Substitutions in a minibinder against Gp37

The target was the Gp37 protein: MSFRPLSQPSDLFDAIAEVLLERINDITVDNYDDFGSAEPGRAGAGAEILVEFERTTPADRSPDGRYGYEYAITLHCVVGRHRHRAALEAVNLAAVVQRVATDALWGLPVDQVKRPEQLRAEPSFFKEGAHGYDAWGVSFTQYVALGPSLAPEDPVTVGMPQAAWKVDNDIDVDDEANYQPLVND

The starting design was a 65-residue minibinder: PGIAPPSQQEALRAEISALILQVVHMDPDDPRAKARARRILELAPRVDYTPARNKRIRDGLEIYQ

The predicted pose of the binder on its target:
């Protein structure tokens, strides 16, 4: 498991997913909002974990000046009802996920995340029928500090470099006018 | 019928979860299941759930009425 810099919320998602996939067999991990018409828990894996970022609130800056946020997160453990004991399998998976999440920093830098708080597991949603599912959600809050360290002699300038915007605006990769120099430190 | 104050959010979430646990194993035609489903639908708009979670809760309760 390698450290990932935590620059944006998707880095947190990727870190959580990597740890879950490493520690738990026979699962898939997806973003909760991408949960569409696909039948959860049926894509060849035994179950599916859906990561939901419920809300974020401003929190204290980190000691090195990064902006801090408290994320409310729920990891939905979803098992398709084609399985004989789907509801019990969902709560059993939630118990495993709850153990993995205990004191989890998800392999992220210790100066950018704190341990999960208010960790709990409870039913979250379901759908009846042979194509339905049961889900138990593991919920917690977690402090994260996003972005680069602001501590050294060269403080980050207001108005972050627009490299990410230029890369995202790289719709026409053959157009040299879309390329701009990156500021590397 | 708006979003409940932050101090009430955890209790509302816990009540909804307890009702879900009761409903998921009941016959959808059982009047007690329908009553619990209605109560979930009454409480859920007061919780600060995401739109996606609210939709999935409503979808799961549709068969109960």
């Amino acid at each position: 498991m390698s450290f990932r810099p935590l620059s944006q919320p998707s880095d947190l998602f990727d870190a959580i997913a990597e740890v879950l996939l490493e520690r738990i067999n026979d699962i898939t991990v997806d973003n909760y909002d991408d949960f569409g018409s696909a039948e959860p828990g049926r894509a060849g894996a035994g179950a599916e974990i859906l990561v939901e970022f419920e809300r974020t609130t401003p929190a204290d800056r980190s000691p090195d000046g990064r902006y801090g946020y408290e994320y409310a997160i729920t990891l939905h453990c979803v098992v398709g009802r084609h399985r004989h004991r789907a509801a019990l399998e969902a709560v059993n998976l939630a118990a495993v996920v709850q153990r993995v999440a205990t004191d989890a920093l998800w392999g992220l830098p210790v100066d950018q995340v704190k341990r999960p708080e208010q960790l709990r597991a409870e039913p979250s949603f379901f759908k009846e029928g042979a194509h339905g599912y049961d889900a138990w959600g593991v919920s917690f809050t977690q402090y994260v500090a996003l972005g680069p360290s602001l501590a050294p002699e060269d403080p980050v300038t207001v108005g972050m470099p627009q490299a990410a915007w230029k890369v995202d605006n790289d719709i026409d990769v053959d157009d040299e006018a879309n390329y701009q120099p990156l500021v590397n430190d | 019928p708006g979003i409940a104050p932050p101090s009430q959010q955890e209790a509302l979430r816990a009540e909804i979860s307890a009702l879900i646990l009761q409903v998921v194993h009941m016959d959808p035609d059982d009047p007690r299941a329908k009553a619990r489903a209605r109560r979930i639908l009454e409480l859920a708009p007061r919780v600060d759930y995401t739109p996606a979670r609210n939709k999935r809760i409503r979808d799961g309760l549709e068969i109960y009425q």

All structures and outcomes described here were computed from models of the binding interface, not measured.

The first trial changed binder serine 17 to histidine and arginine 53 to lysine. Ser17, in helix 1, touched target Glu122 and hydrogen-bonded to the Pro123 backbone. Arg53, in helix 3, lay against target Tyr32 and His76 and formed salt bridges with Glu52 and Glu54. The variant ranked far worse, so the starting design remained the reference, the best design so far. No reliable bound arrangement emerged, and neither substitution could be blamed alone.

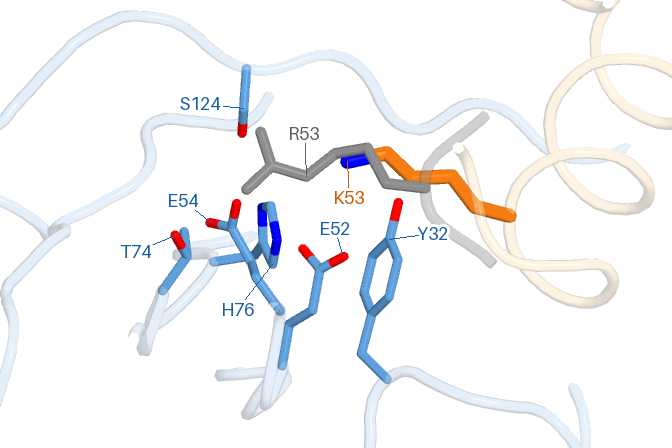
Binder arginine 53 (gray) to lysine (orange), with target residues including Tyr32, Glu52 and Glu54 in blue. Throughout, dashed lines are the polar contacts of just the one model drawn; a bond that most other predictions lack is treated as absent in the text.

Next, binder valine 24, in helix 1 against target Phe126, was changed to glutamate. Predicted affinity rose, and this became the reference. Glu24 still touched Phe126, and its backbone hydrogen-bonded to target Arg81. That bond may have outweighed the cost of bringing a negative charge near target Asp134.

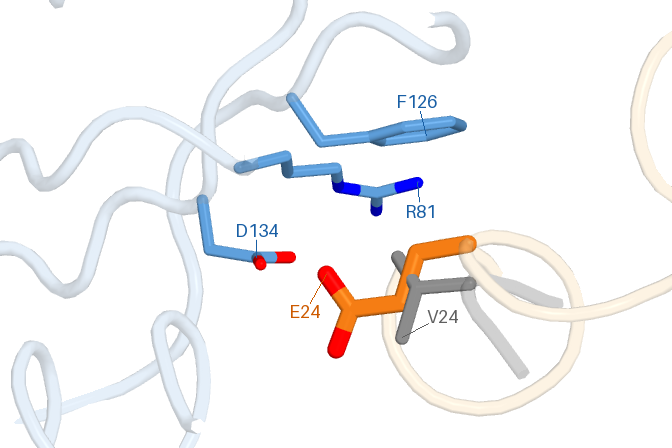
Valine 24 to glutamate, with target Arg81, Phe126 and Asp134.

The third trial changed arginine 56 to leucine in binder helix 3. The arginine contacted target Tyr32, Pro40 and Phe125 and hydrogen-bonded to the Tyr32 backbone. Predicted binding was far weaker, and the binder could not be placed with confidence. Leucine is shorter and its side chain cannot hydrogen-bond, so reach and polarity may both have mattered.

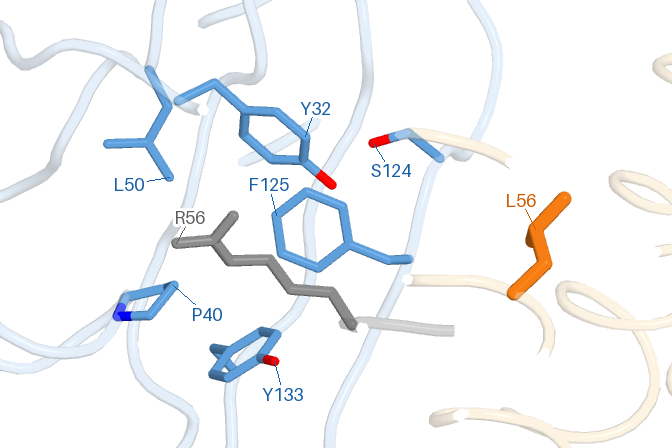
Arginine 56 to leucine, overlaid on the reference pose, with target Tyr32, Pro40 and Phe125.

Binder valine 23, another helix 1 residue resting on target Phe126, was then changed to alanine. The modelled interface deteriorated sharply. Ala23 made no consistent contact, binder Glu24 lost its bond to target Arg81, and binder Leu61 left Phe126. Binder Arg13 also came near the like-charged target Arg120. Valine's extra bulk probably helped seat this whole region.

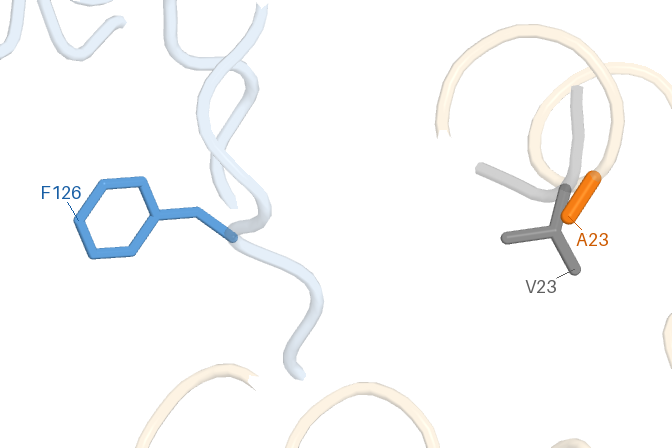
Valine 23 to alanine, with target Phe126.

The fifth trial changed binder arginine 53 to lysine alone, at the site of the salt bridges to target Glu52 and Glu54. Predicted affinity fell. The binder shifted, and Lys53 instead hydrogen-bonded to the backbone of target Pro123. Binder Arg13 traded target Glu54 and Arg55 for Glu122 and Arg120, while binder Ser17 lost its contact with Glu122. Positive charge alone was apparently insufficient to hold the original arrangement.

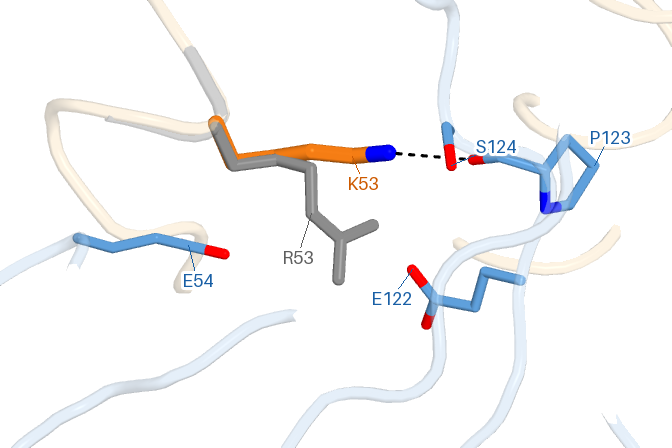
Arginine 53 to lysine, with the old binder overlaid on the new pose beside target Glu54, Glu122, Pro123 and Ser124.

Binder glutamate 24, which touched target Phe126 and bonded to Arg81 through its own backbone, was next changed to aspartate. This design ranked worse. Asp24 kept the Phe126 contact and made a salt bridge with Arg81 in place of the backbone bond, but sat near target Glu128 as well as Asp134. The added repulsion or the missing bond may have outweighed the new ion pair.

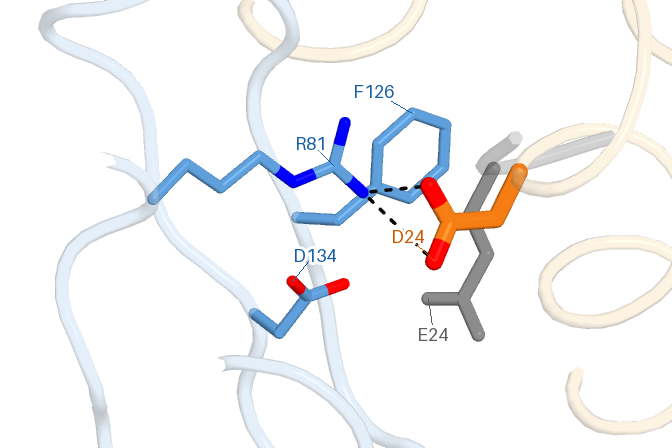
Glutamate 24 to aspartate, with target Arg81, Phe126 and Asp134.

The seventh trial changed binder arginine 53 to valine, replacing the side chain that reached target Tyr32, Glu52, Glu54 and His76. The substitution was expected to reduce affinity greatly, and it yielded no dependable model of the complex. A short, branched, nonpolar residue probably could neither span this site nor satisfy its polar groups.

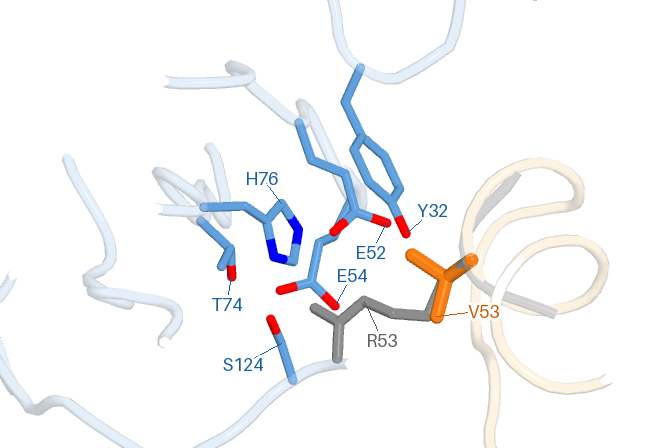
Arginine 53 to valine, overlaid on the reference pose, with target Tyr32, Glu52, Glu54 and His76.

In the binder loop before helix 3, threonine 50 was changed to valine. The threonine hydrogen-bonded to target Glu52 and lay against both Glu52 and Glu54. Predicted affinity fell steeply, leaving the binder's placement uncertain. Valine has nearly the same shape but carries a methyl in place of the hydroxyl, which suggests that the hydrogen bond was important.

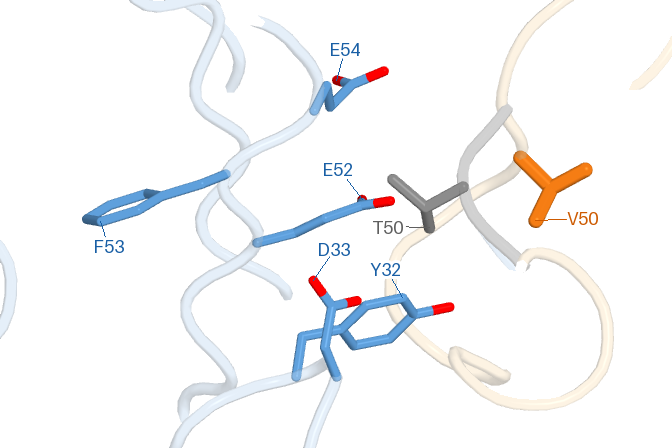
Threonine 50 to valine, overlaid on the reference pose, with target Tyr32, Glu52 and Glu54.

The ninth trial changed isoleucine 63 to threonine, where binder helix 3 touched target Glu128. The modelled interface improved, and Thr63 joined Glu24 in the reference. The threonine hydrogen-bonded to Glu128, and binder Pro28 gained a contact with that same residue. A hydroxyl was probably a better neighbour for the carboxylate than a pure hydrocarbon had been.

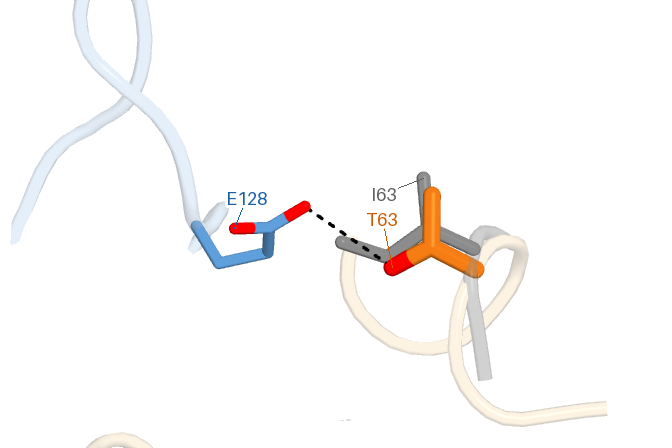
Isoleucine 63 to threonine, with target Glu128.

Binder isoleucine 57, in helix 3, only grazed target Ser124 and Phe125. Changing it to valine produced a design that ranked far worse and had no trustworthy bound position. Such light contacts did not explain so large an effect; the missing methyl group may have supported the binder's own packing.

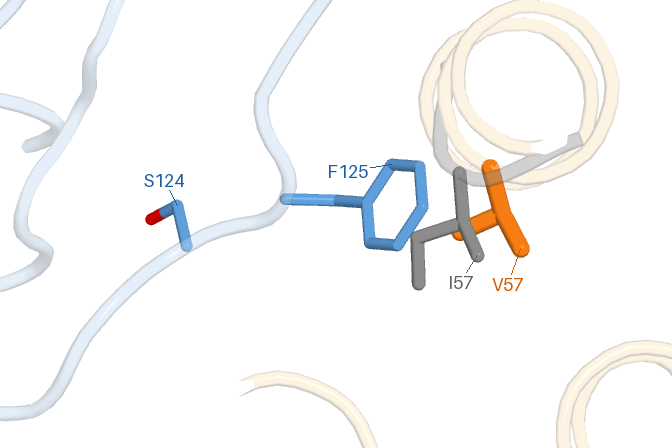
Isoleucine 57 to valine, with target Ser124 and Phe125.

The eleventh trial combined binder aspartate 48 to glutamate with arginine 53 to asparagine. Asp48, in the loop, formed a salt bridge with target Arg55, while Arg53 paired with target Glu52 and Glu54. Predicted binding was much weaker, and the complex could not be modelled reliably. Both sets of salt bridges may have been disturbed, but the two effects could not be separated.

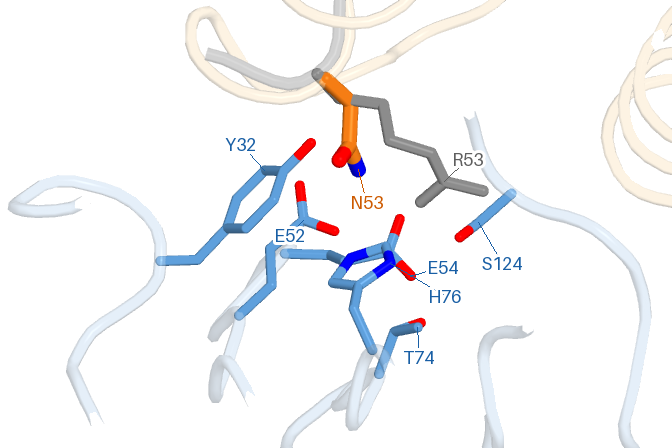
Arginine 53 to asparagine, overlaid on the reference pose, with target Tyr32, Glu52, Glu54 and His76.

In binder helix 1, histidine 25, which hydrogen-bonded to target Asp134, was changed to lysine. The modelled interface deteriorated badly. Although lysine can pair with aspartate, Lys25 found no stable partner, and binder Thr63 lost its bond to target Glu128. The compact ring may have positioned a hydrogen-bonding group more precisely than a flexible chain could.

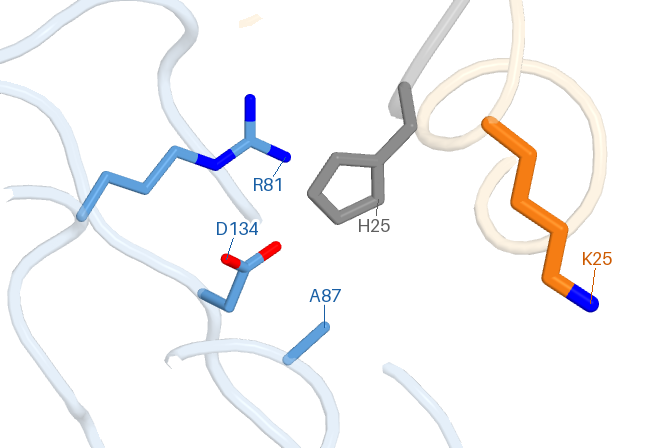
Histidine 25 to lysine, with target Arg81, Ala87 and Asp134.

The thirteenth trial changed binder arginine 53 to histidine, again at the site contacting target Tyr32, Glu52, Glu54 and His76. This substitution was expected to enhance affinity and was carried into the reference. His53 gave up the salt bridges, settled against target Tyr32, Ser124 and Phe125, and hydrogen-bonded to Tyr32 and the Ser124 backbone. Taken with lysine and valine, this suggests that the site rewarded a sizeable, flat, hydrogen-bonding group, which arginine and histidine share, more than charge itself.

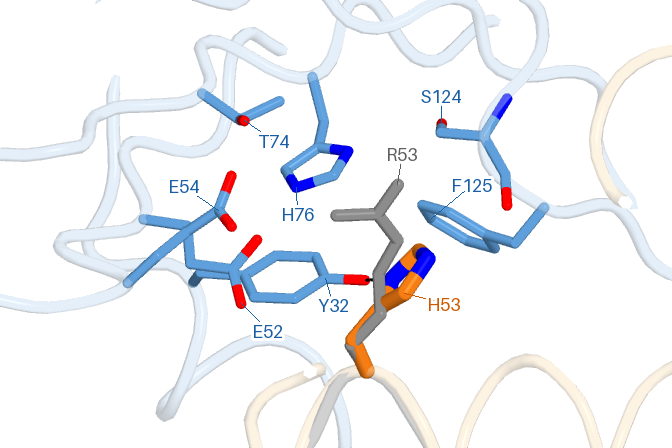
Arginine 53 to histidine, with target Tyr32, Glu52, Glu54, Ser124 and Phe125.

Binder arginine 13 was then changed to asparagine. From helix 1, the arginine formed a salt bridge with target Glu54 while lying near the positive target Arg55. Predicted affinity dropped sharply, and no convincing complex was obtained. Asparagine is short and neutral, so losing the salt bridge probably cost more than any relief from repulsion gained.

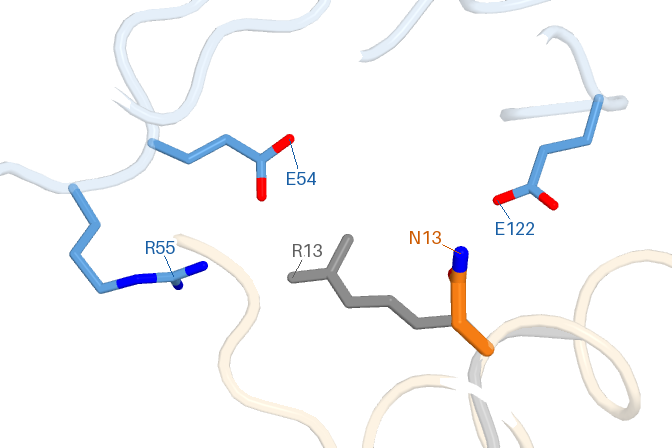
Arginine 13 to asparagine, overlaid on the reference pose, with target Glu54, Arg55 and Glu122.

The fifteenth trial paired binder glutamate 24 to proline with tyrosine 64 to lysine. Both old residues touched target Phe126; Glu24 also bonded to target Arg81, and Tyr64, in helix 3, lay against target Glu128. The pair ranked far worse, with the bound geometry unresolved. Proline could have distorted helix 1, and lysine removed an aromatic partner for Phe126, but neither substitution was tested alone.

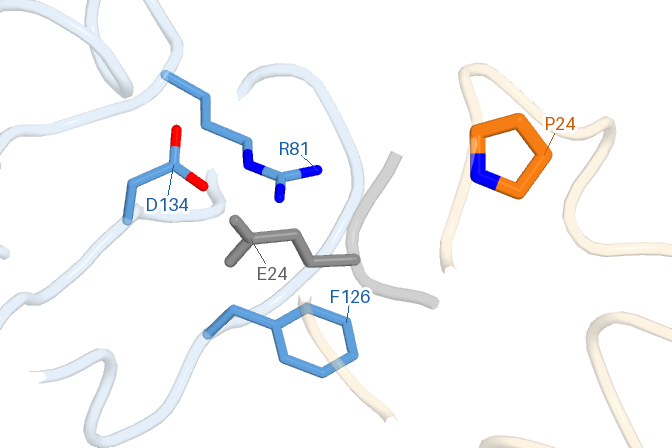
Glutamate 24 to proline, overlaid on the reference pose, with target Arg81, Phe126 and Asp134.

Another trial paired binder glycine 2 to proline with glutamate 24 to glycine. Gly2, in the N-terminal loop, had no lasting target contact, whereas Glu24 met target Arg81 and Phe126 and lay near Asp134. Predicted binding was stronger, and both substitutions entered the reference. Pro2 likewise made no lasting contact. Gly24 kept the backbone bond to Arg81 but no longer touched Phe126 or held a charge near Asp134. Binder Ile20 gained contacts with target Ser124 and Phe125, while binder His53 left Phe125. Reduced repulsion and repacking were plausible causes, though a contribution from Pro2 could not be excluded.

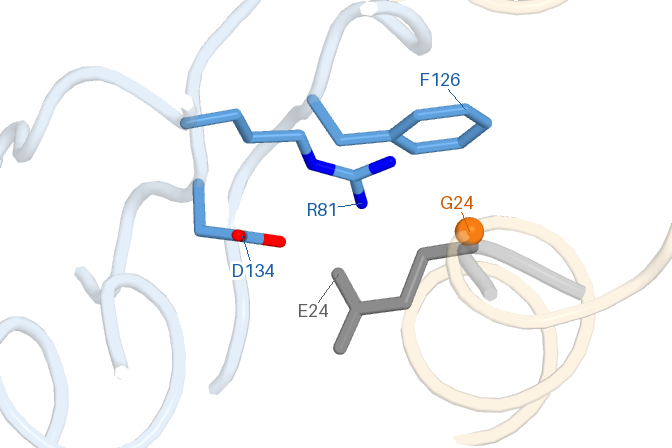
Glutamate 24 to glycine, with target Arg81, Phe126 and Asp134.

Binder lysine 55, which leaned on target Phe35 from helix 3, was changed to serine. Predicted affinity fell by a wide margin. Ser55 had no persistent contact and the binder shifted, with its His53 losing the bond to target Tyr32 and its Tyr64 leaving target Glu128. Lysine's long hydrocarbon stem probably gave the Phe35 ring a surface that serine could not supply.

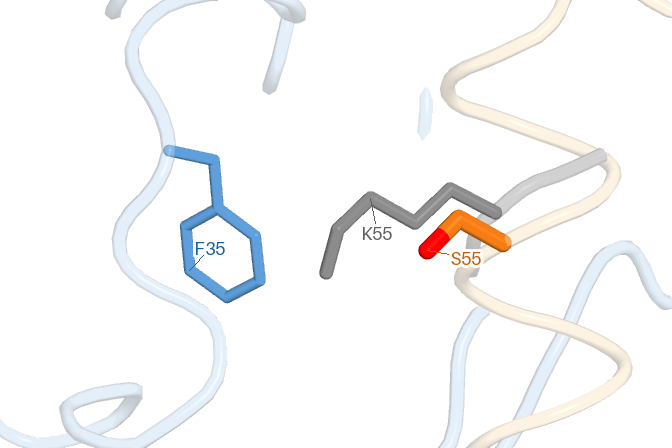
Lysine 55 to serine, with target Phe35.

The best design overall carried glycine 2 to proline, valine 24 to glycine, arginine 53 to histidine and isoleucine 63 to threonine. It ranked far better than the start, and its interface was predicted with confidence.

Its sequence was: PPIAPPSQQEALRAEISALILQVGHMDPDDPRAKARARRILELAPRVDYTPAHNKRIRDGLETYQ

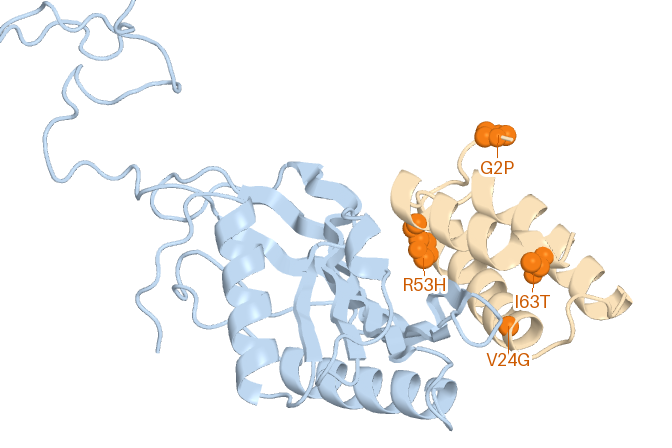
The final complex, with the target pale blue, the binder pale orange and side chains that differ from the start as orange spheres.

Against this target, the predictions favored covering the aromatic residues with side chains of sufficient bulk. Binder Ile20, Val23, Leu61 and Tyr64 gathered around target Phe126, with binder Leu21 nearby on target Pro123. Binder Ala52, His53 and Arg56 met target Tyr32, and the long binder Lys55 covered target Phe35. Position 53 did best with histidine's hydrogen-bonding ring, and position 56 preferred arginine to leucine.

They also favored well-placed polar partners: binder Arg13 for target Glu54, binder Asp48 for target Arg55, the binder Thr50 hydroxyl for target Glu52, and binder Ser17 for the target Pro123 backbone. At binder position 24, the best design kept a backbone bond to target Arg81 without an acidic side chain. Histidine at 25 and threonine at 63 were preferred too, although their hydrogen bonds were not among the final design's steady contacts.

The predictions disfavored shortening binder Val23, Lys55 or Ile57, replacing hydrogen-bonding side chains with nonpolar ones at positions 50, 53 or 56, and treating lysine as interchangeable with arginine or histidine. Shape and hydrogen-bond geometry appeared to matter at least as much as matching charges.